# A nanobody on the helices of tubulin-specific chaperone A

A single tyrosine stands out on this face of tubulin-specific chaperone A from Cyclostomata. It is the only aromatic residue in a helical site otherwise rich in methionines and charged side chains. The binder is a nanobody of 116 residues. All structures and outcomes described here come from computation, and none from experiment.

Target sequence: EMDPRQRQLKIKTGVVKRIAKETTMYKLELTQQEEKVEKMKTEGDEYMLKKQIEVLQEAKMMIPDCERRLAAAHGDLSQLVENEEDLADTEEYQAAIAILKEVKLESK

Starting nanobody: QVQLVESGGGLVQPGGRLRLSCAASGFTFSRFFMQWYRQSPGTERELVAAISGGGSSTDYGDSVKGRFTISRDNAKTTVYLEMNSLKPEDTATYYCSALVFAFLYWGRGTQVTVSS

Computed backbone of the complex, before any changes:
């Protein structure tokens, strides 16, 4: 059976990784959809432009939510890492450290 | 309560095709990413594919890129994985997953076996 503390490290690391990936995908989608919308404005298909603007607005709405959730999950994992330094030799602890260093939080 | 139920797994020959489905309930399906993961015995779960809530953003694991396609039908609250050109290395239990707010959810999985 895995130590309960190691299990919590693994779970919270997974949450941070998942939110970070989703945030990256939405940000990439926003960039791609902004480019697509600009092309459609010059090419004149008004119906398709309206549909693409709806997709763009979804990404815009989701990014701030993802960023708030990422900061919260990052902080939660950081606190666990600070409290459990005697687990430093475990794979779970080292994975948590790695994701905390890899993920970049948006400044206020 | 969130539920994810996978189906469509089975035994198939190399080069074959399968379509997996994951029926979702208990949350506003169109707001959240859906993801497929897989796991072979003795290995960690690995990401197979991910799709955004609206369906316009997708990503794939390197080993399945070009062969697998993720899609979703938000009216039916279902996510799909179309698997083509299957290889013995694709043998695994396939899991549907979602992060709904702060909680990770997983289905029970469906077995895919690719063997001669």
């Amino acid at each position: 059976e895995m130590d309960p503390r190691q299990r919590q490290l693994k779970i919270k690391t997974g949450v941070v990784k998942r939110i970070a990936k989703e945030t990256t995908m939405y940000k990439l989608e926003l960039t791609q959809q902004e480019e697509k919308v600009e092309k459609m404005k010059t090419e004149g298909d008004e119906y398709m432009l309206k549909k693409q603007i709806e997709v763009l607005q979804e990404a815009k709405m989701m990014i701030p939510d993802c960023e708030r959730r990422l900061a919260a999950a990052h902080g939660d994992l950081s606190q666990l890492v600070e409290n459990e330094e005697d687990l430093a030799d475990t794979e779970e602890y080292q994975a948590a450290i790695a994701i905390l260093k890899e993920v970049k939080l948006e400044s206020k | 309560q969130v539920q994810l139920v996978e189906s469509g797994g089975g035994l198939v020959q190399p080069g074959g095709r399968l379509r997996l489905s994951c029926a979702a309930s208990g949350f506003t399906f169109s707001r959240f990413f859906m993801q497929w993961y897989r796991q072979s015995p003795g290995t960690e779960r690995e990401l197979v594919a991910a799709i955004s809530g609206g369906g316009s953003s997708t990503d794939y694991g390197d080993s399945v890129k070009g062969r697998f396609t993720i899609s979703r039908d938000n009216a039916k609250t279902t996510v799909y994985l179309e698997m083509n050109s299957l290889k013995p290395e694709d043998t695994a239990t396939y899991y549907c997953s979602a992060l709904v707010f702060a909680f990770l959810y997983w289905g029970r999985g469906t077995q895919v076996t690719v063997s001669s």

Numbering runs sequentially along each chain and follows no antibody scheme. Every replacement is in the binder, and each trial builds on the running best, initially the starting design.

The tyrosine is target Y26. At the start, the binder's F33 in CDR1 rests against it and against target E22 and M25. CDR2 reaches target K21, E29 and E58, while CDR3 meets target V15, R18, I19 and R69.

## CDR2 and the flanks of CDR3

Trial 1 combines R31→T, S52→L and L104→F, and predicted binding suffers greatly. In the starting design, R31 grazes target Y26 and M62, S52 lies against Y26, and L104 covers target V15 and R18. The variant finds no reliable pose. Larger side chains at 52 and 104 may crowd the helix, but their effects cannot be separated.

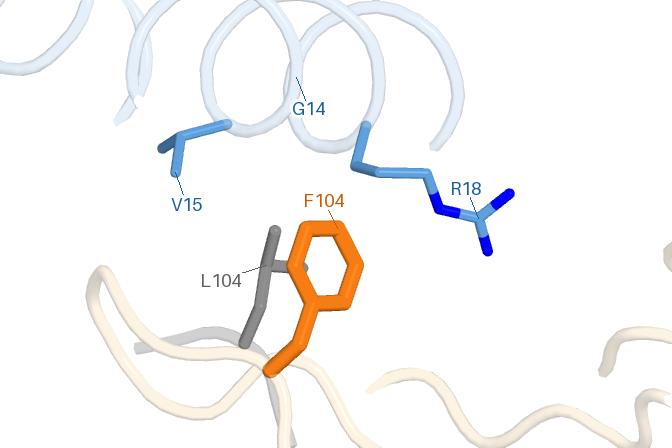
L104→F beside target G14, V15 and R18, with the old side chain gray, the new one orange and the target's residues blue. The close-ups each come from a single predicted structure, whose polar contacts are dashed; the text follows the consensus of the predictions, so the two can differ.

Under G54→N and L104→G, in trial 2, the modelled interface becomes much weaker. The backbone of G54 in CDR2 hydrogen-bonds to target E58, and the variant cannot be placed with confidence. Glycine at 104 removes the side chain that covers target V15 and R18, a plausible cost, although the asparagine may contribute too.

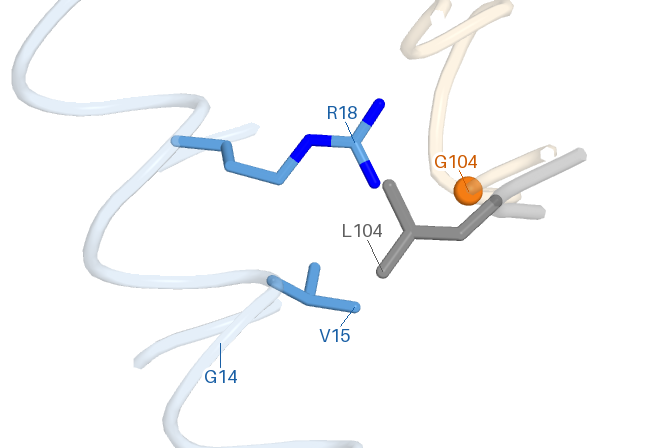
L104→G near target G14, V15 and R18.

With S57→Y and D59→Q, trial 3 ranks far below the running best for predicted binding. In CDR2, S57 touches target E29, while D59 lies along target M25 and forms a salt bridge with K21. No dependable pose emerges. Neutral glutamine cannot keep that charge pair, and tyrosine may be awkwardly large.

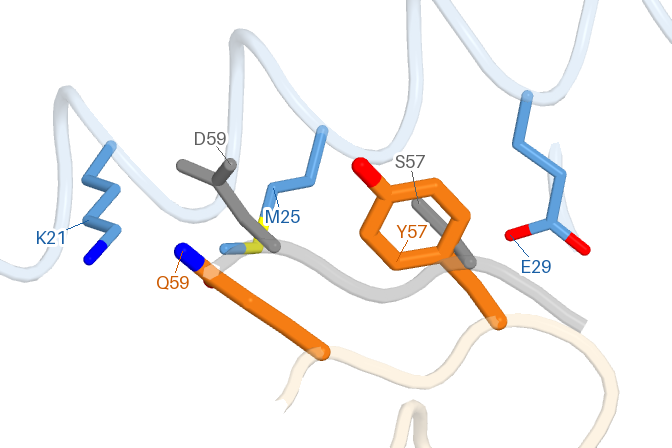
D59→Q and S57→Y with target K21, M25 and E29.

Trial 4 brings G54→T and F101→E, and the predicted hold on the target is firmer. Position 54 trades its backbone bond to target E58 for a hydrogen bond to E29, which the binder's S52 now also reaches. In CDR3, E101 keeps the backbone bond that F101 makes to target R69 and adds a salt bridge to R68, though it sits near the like charge of target D65.

The binder's R31 gains a backbone bond to target Y26 and F32 meets target R69, while Q35 loses its bonds to target R18 and E22. Both replacements offer a polar partner to a charged residue, so either may help. Both are carried forward.

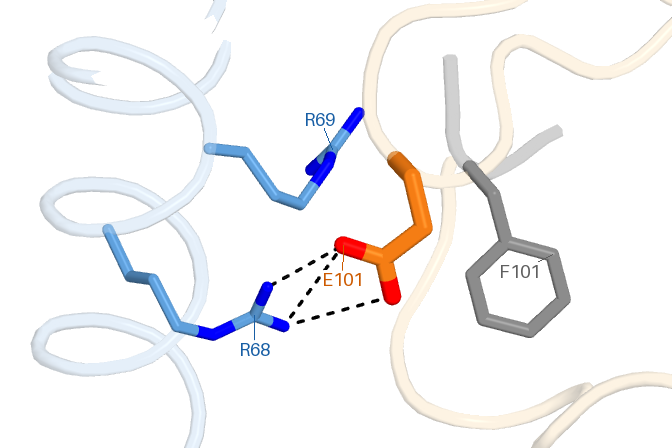
F101→E beside target R68 and R69.

## The loops around target Y26 and R69

In trial 5, with S30→L and L99→R, predicted binding falls sharply. S30 in CDR1 only brushes target M62, but L99 in CDR3 nestles against target V15, R18 and I19 and bonds to R69 through its backbone. The variant has no trustworthy pose. Losing the leucine's packing may matter in this setting, but the paired change prevents a verdict on arginine itself.

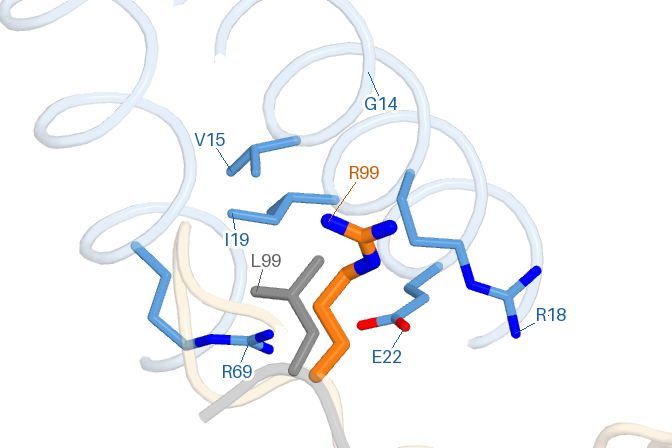
L99→R, with the variant laid onto the earlier design's pose, among target V15, R18, I19, E22 and R69.

Under F32→Y, S52→E and T54→L, trial 6 is expected to form a much weaker interface. F32 leans on target R69, and both S52 and T54 hydrogen-bond to target E29. No convincing arrangement is found for the variant. Leucine has no hydroxyl to offer E29, and a glutamate at 52 would probably repel it.

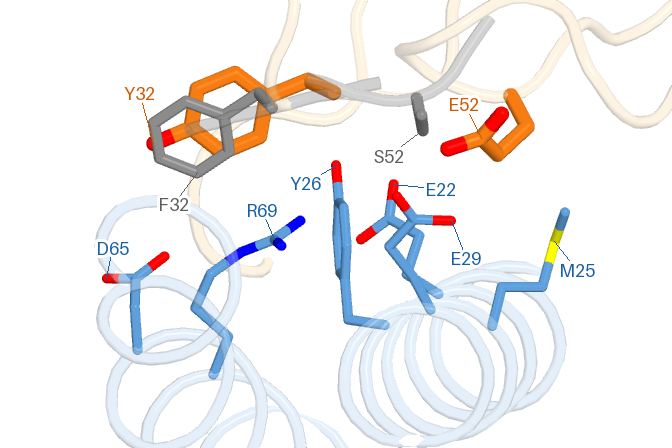
F32→Y and S52→E near target M25, Y26, E29 and R69.

Trial 7 pairs F33→Y with E101→D and ranks far lower for computed binding. F33 sits against target E22, M25 and Y26, and E101 pairs with target R68. The variant's position is uncertain. Both changes look conservative, yet an added hydroxyl needs room and a partner, and a shorter acid may fall short of the arginine.

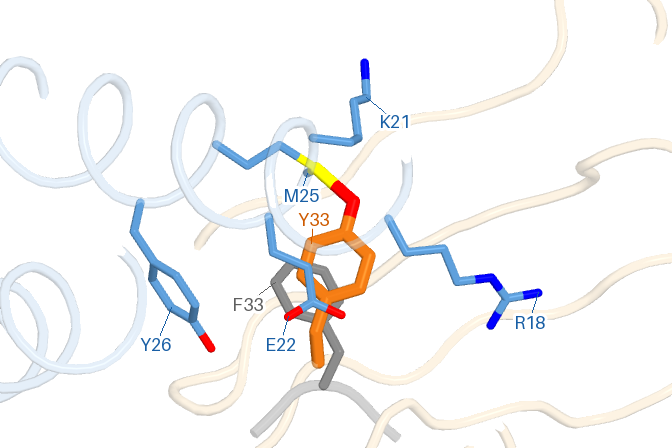
F33→Y with target R18, K21, E22, M25 and Y26.

With T54→V and L99→F, trial 8 has a far looser predicted hold, and no settled pose. Valine keeps the shape of threonine but lacks the hydroxyl suited to target E29. Phenylalanine puts a rigid ring where leucine fits against target V15, R18 and I19. Either could be responsible.

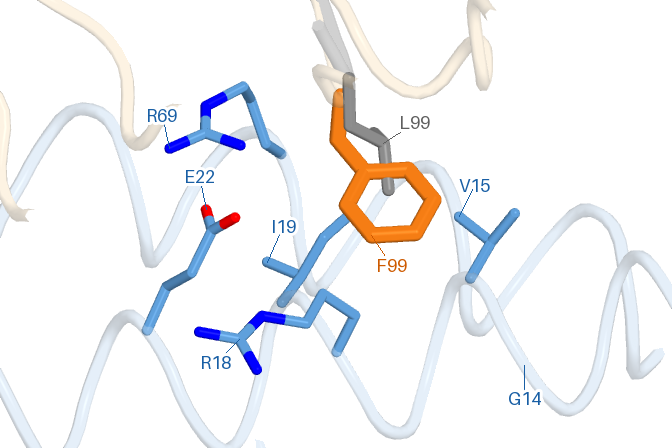
L99→F among target V15, R18, I19, E22 and R69.

Trial 9 makes F33→L, G53→M and T54→M, and modelled binding suffers heavily. In the running best, F33 covers target E22, M25 and Y26, the backbone of G53 bonds to Y26, and T54 bonds to target E29. The variant cannot be located reliably. Neighbouring methionines may overload the CDR2 turn, which also loses a hydroxyl.

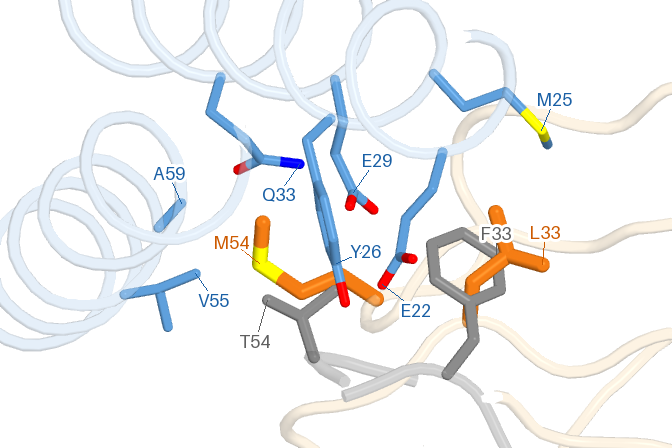
F33→L and T54→M near target E22, M25, Y26, E29 and Q33.

## The charged edges of the site

Under S30→D and E101→Y, in trial 10, the predicted interface becomes weaker. D30 makes no lasting contact, whereas serine brushes target M62. Y101 keeps the backbone bond to target R69 but gives up the salt bridge to R68, and the binder's R31, F32 and S52 also lose contacts. Relief from the like charge of target D65, and new packing on target K21 and M25, apparently do not compensate.

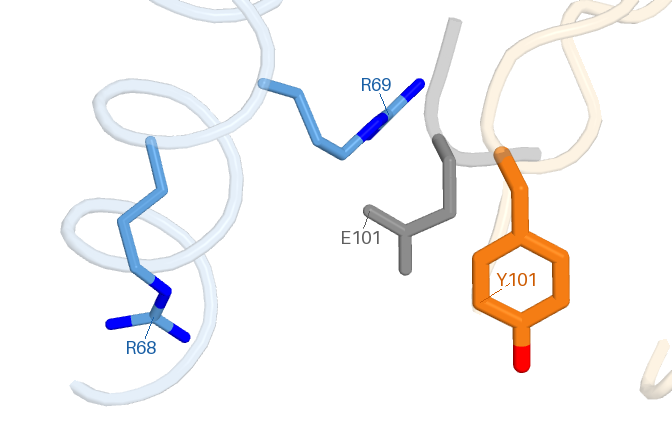
E101→Y beside target R68 and R69.

Trial 11, with S30→V, A50→E and E101→D, ranks far below the running best in predicted binding. V30 remains marginal at target M62. E50 in CDR2 reaches further than alanine, lying against target M25 and forming a salt bridge with K21. D101 keeps its backbone bond to target R69 but misses R68, and the binder's F32 leaves R69. The shorter acid may be part of the cost, but the contacts do not explain so large a drop.

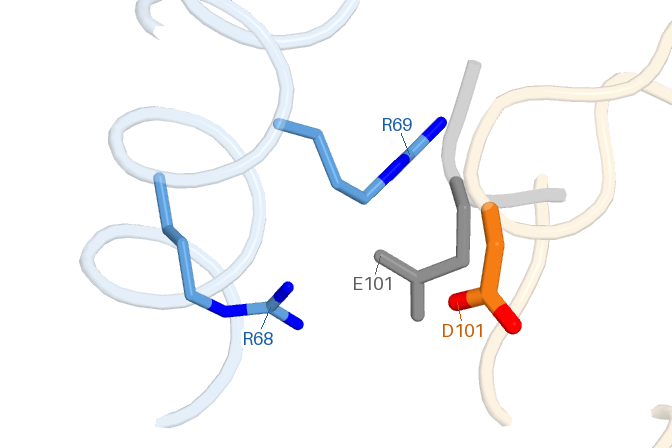
E101→D beside target R68 and R69.

With A50→D and E101→Y, trial 12 is predicted to hold the target far more loosely. A50 only skims target R18, and E101 supplies the bridge to target R68. No credible pose remains. Since Y101 does give a pose in trial 10, suspicion falls on the acid at 50, although the backgrounds also differ at position 30.

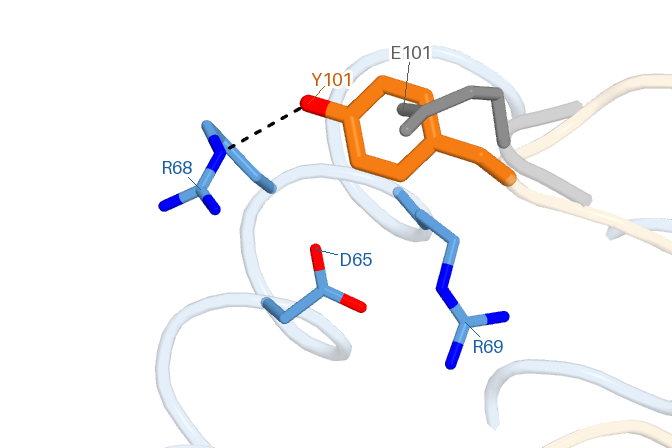
E101→Y near target D65, R68 and R69.

## The stretch from target M25 to Q32

Trial 13 introduces F32→K, S56→E and S57→N, and computed binding deteriorates greatly. F32 rests on target R69, while S56 and S57 hydrogen-bond to target E29. The variant has no well-defined pose. Repulsion is a reasonable guess, since the replacements would put lysine near an arginine and glutamate near a glutamate.

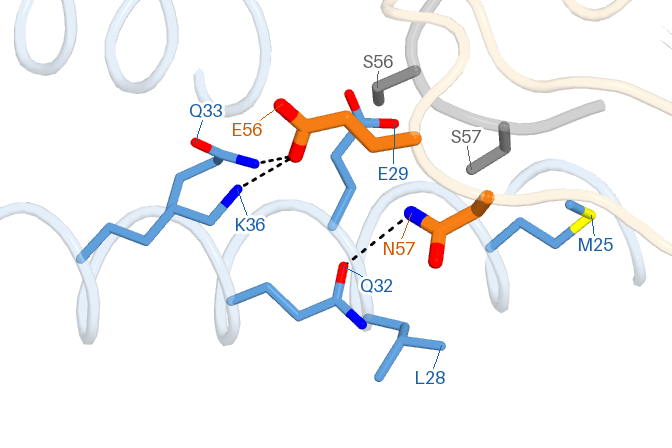
S57→N and S56→E near target L28, E29, Q32 and Q33.

Under F33→M, S52→V and S57→I, in trial 14, the modelled interface becomes stronger. M33 keeps the phenylalanine's contacts with target E22, M25 and Y26. V52 gives up a hydrogen bond to target E29 but touches M25 as well as Y26. I57 likewise sheds its bonds to E29 and spreads across target M25, L28, E29 and Q32.

The binder's A50 and D59 also close onto target M25, while R31 and G53 lose their backbone bonds to target Y26. Broader nonpolar cover around the target methionine seems to outweigh the lost bonds, though no single replacement can take the credit. All three are carried forward.

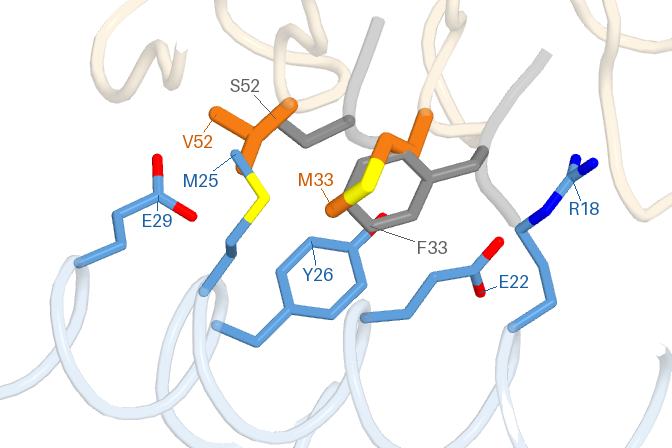
F33→M and S52→V with target E22, M25, Y26 and E29.

## Between target R18 and E22, and along CDR2

Trial 15 combines F32→D, T54→S and L99→Y and ranks far lower for predicted binding. F32 now only grazes target Y26, T54 bonds to target E29, and L99 lies against target R18 and I19. The variant lacks a reliable pose. Serine retains a hydroxyl, so the ring at 99 or the new charge at 32 may matter more.

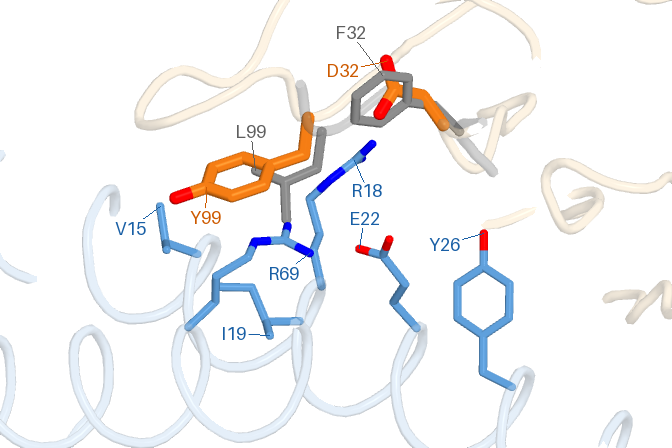
L99→Y and F32→D near target R18, I19, E22, Y26 and R69.

With T54→R and L99→H, trial 16 has a much looser predicted hold. R54 turns the hydrogen bond with target E29 into a salt bridge and touches target V55. H99, however, makes only glancing contacts where leucine sits against target R18 and I19. The binder's Q35 and S97 lose contact with R18, and L104 leaves target V15, although W106 now reaches R18. The new charge pair apparently cannot offset this loosening.

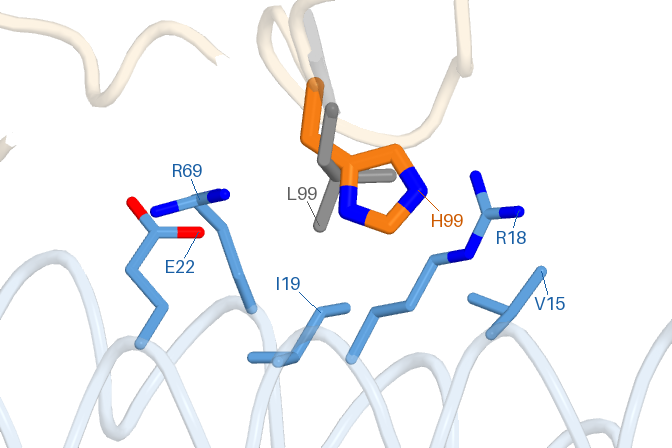
L99→H among target V15, R18, I19, E22 and R69.

In trial 17, with M33→H, S56→H and L99→I, predicted binding suffers. H33 meets the same target residues as methionine. H56 keeps the bond to target E29 and adds one to Q33, and I99 extends the leucine's packing to target V15. The binder's I57 leaves target Q32, and D59 leaves target M25. These contacts do not clearly explain the decline, though a polar ring at 33 may suit M25 less well.

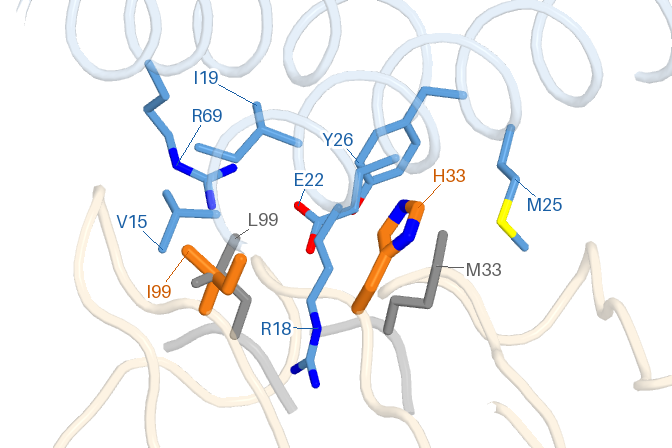
L99→I and M33→H with target R18, I19, E22, M25 and Y26.

Under S56→T, L99→R and A102→P, in trial 18, the interface is predicted to become much stronger. T56 moves the hydrogen bond at its position from target E29 to Q32. R99 leaves the leucine's place against target R18 and I19, forms a salt bridge with E22, and lies along R69 despite their like charges. Alanine at 102 skims target V15, whereas P102 has no steady contact and may instead stiffen CDR3.

The binder's R31 gains a salt bridge with target E58 and settles against M61 and M62, while Q35 and Y37 lose packing on target R18. L99→R also appears in trial 5, with the opposite result, so its value probably depends on the surrounding residues. All three replacements are kept.

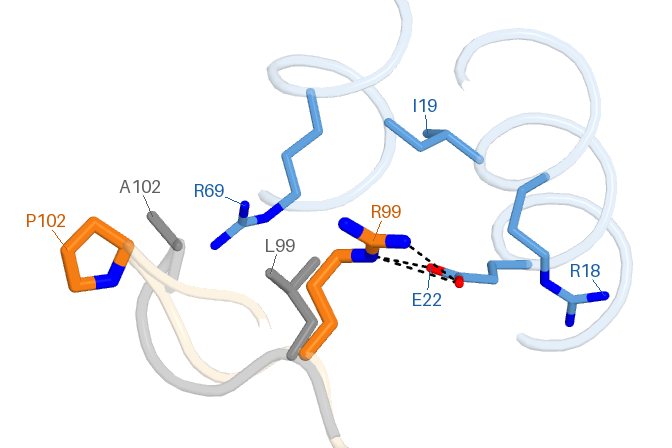
L99→R and A102→P, with the old binder laid onto the new pose, near target R18, I19, E22 and R69.

## The assembled interface

The design from trial 18 is the overall best. It carries F33→M, S52→V, G54→T, S56→T, S57→I, L99→R, F101→E and A102→P. Its modelled interface is confident, and its predicted binding ranks far above that of the start.

Final nanobody: QVQLVESGGGLVQPGGRLRLSCAASGFTFSRFMMQWYRQSPGTERELVAAIVGTGTITDYGDSVKGRFTISRDNAKTTVYLEMNSLKPEDTATYYCSARVEPFLYWGRGTQVTVSS

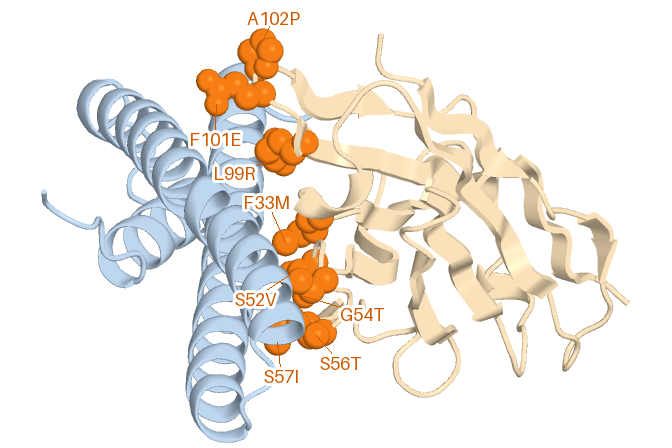
The whole final complex, with the target pale blue, the binder pale orange and the side chains that differ from the start as orange spheres.

## What this target asks of a binder

The predictions favor a nonpolar centre over target M25, Y26 and L28, supplied by the binder's M33, A50, V52 and I57. Beside it they favor small hydroxyl side chains, with T54 facing target E29 and T56 facing target Q32.

Around that centre, they favor matched charges. In the final model, the binder's R31 pairs with target E58, D59 with target R18, R99 with target E22, and E101 with target R69 in place of its earlier partner R68. The binder's Q35 adds hydrogen bonds to target R18 and E22.

The predictions disfavor variants with rings at binder positions 33 and 99 once M33 is in place, charges at 32, acids at 50, 52 or 56, or a shorter or uncharged side chain in place of E101. Every variant that replaces T54 or L104 also ranks far lower. Because replacements always come in groups, these preferences are best read as favoring combinations: close nonpolar packing in the middle, with polar side chains of suitable length and charge at the rim.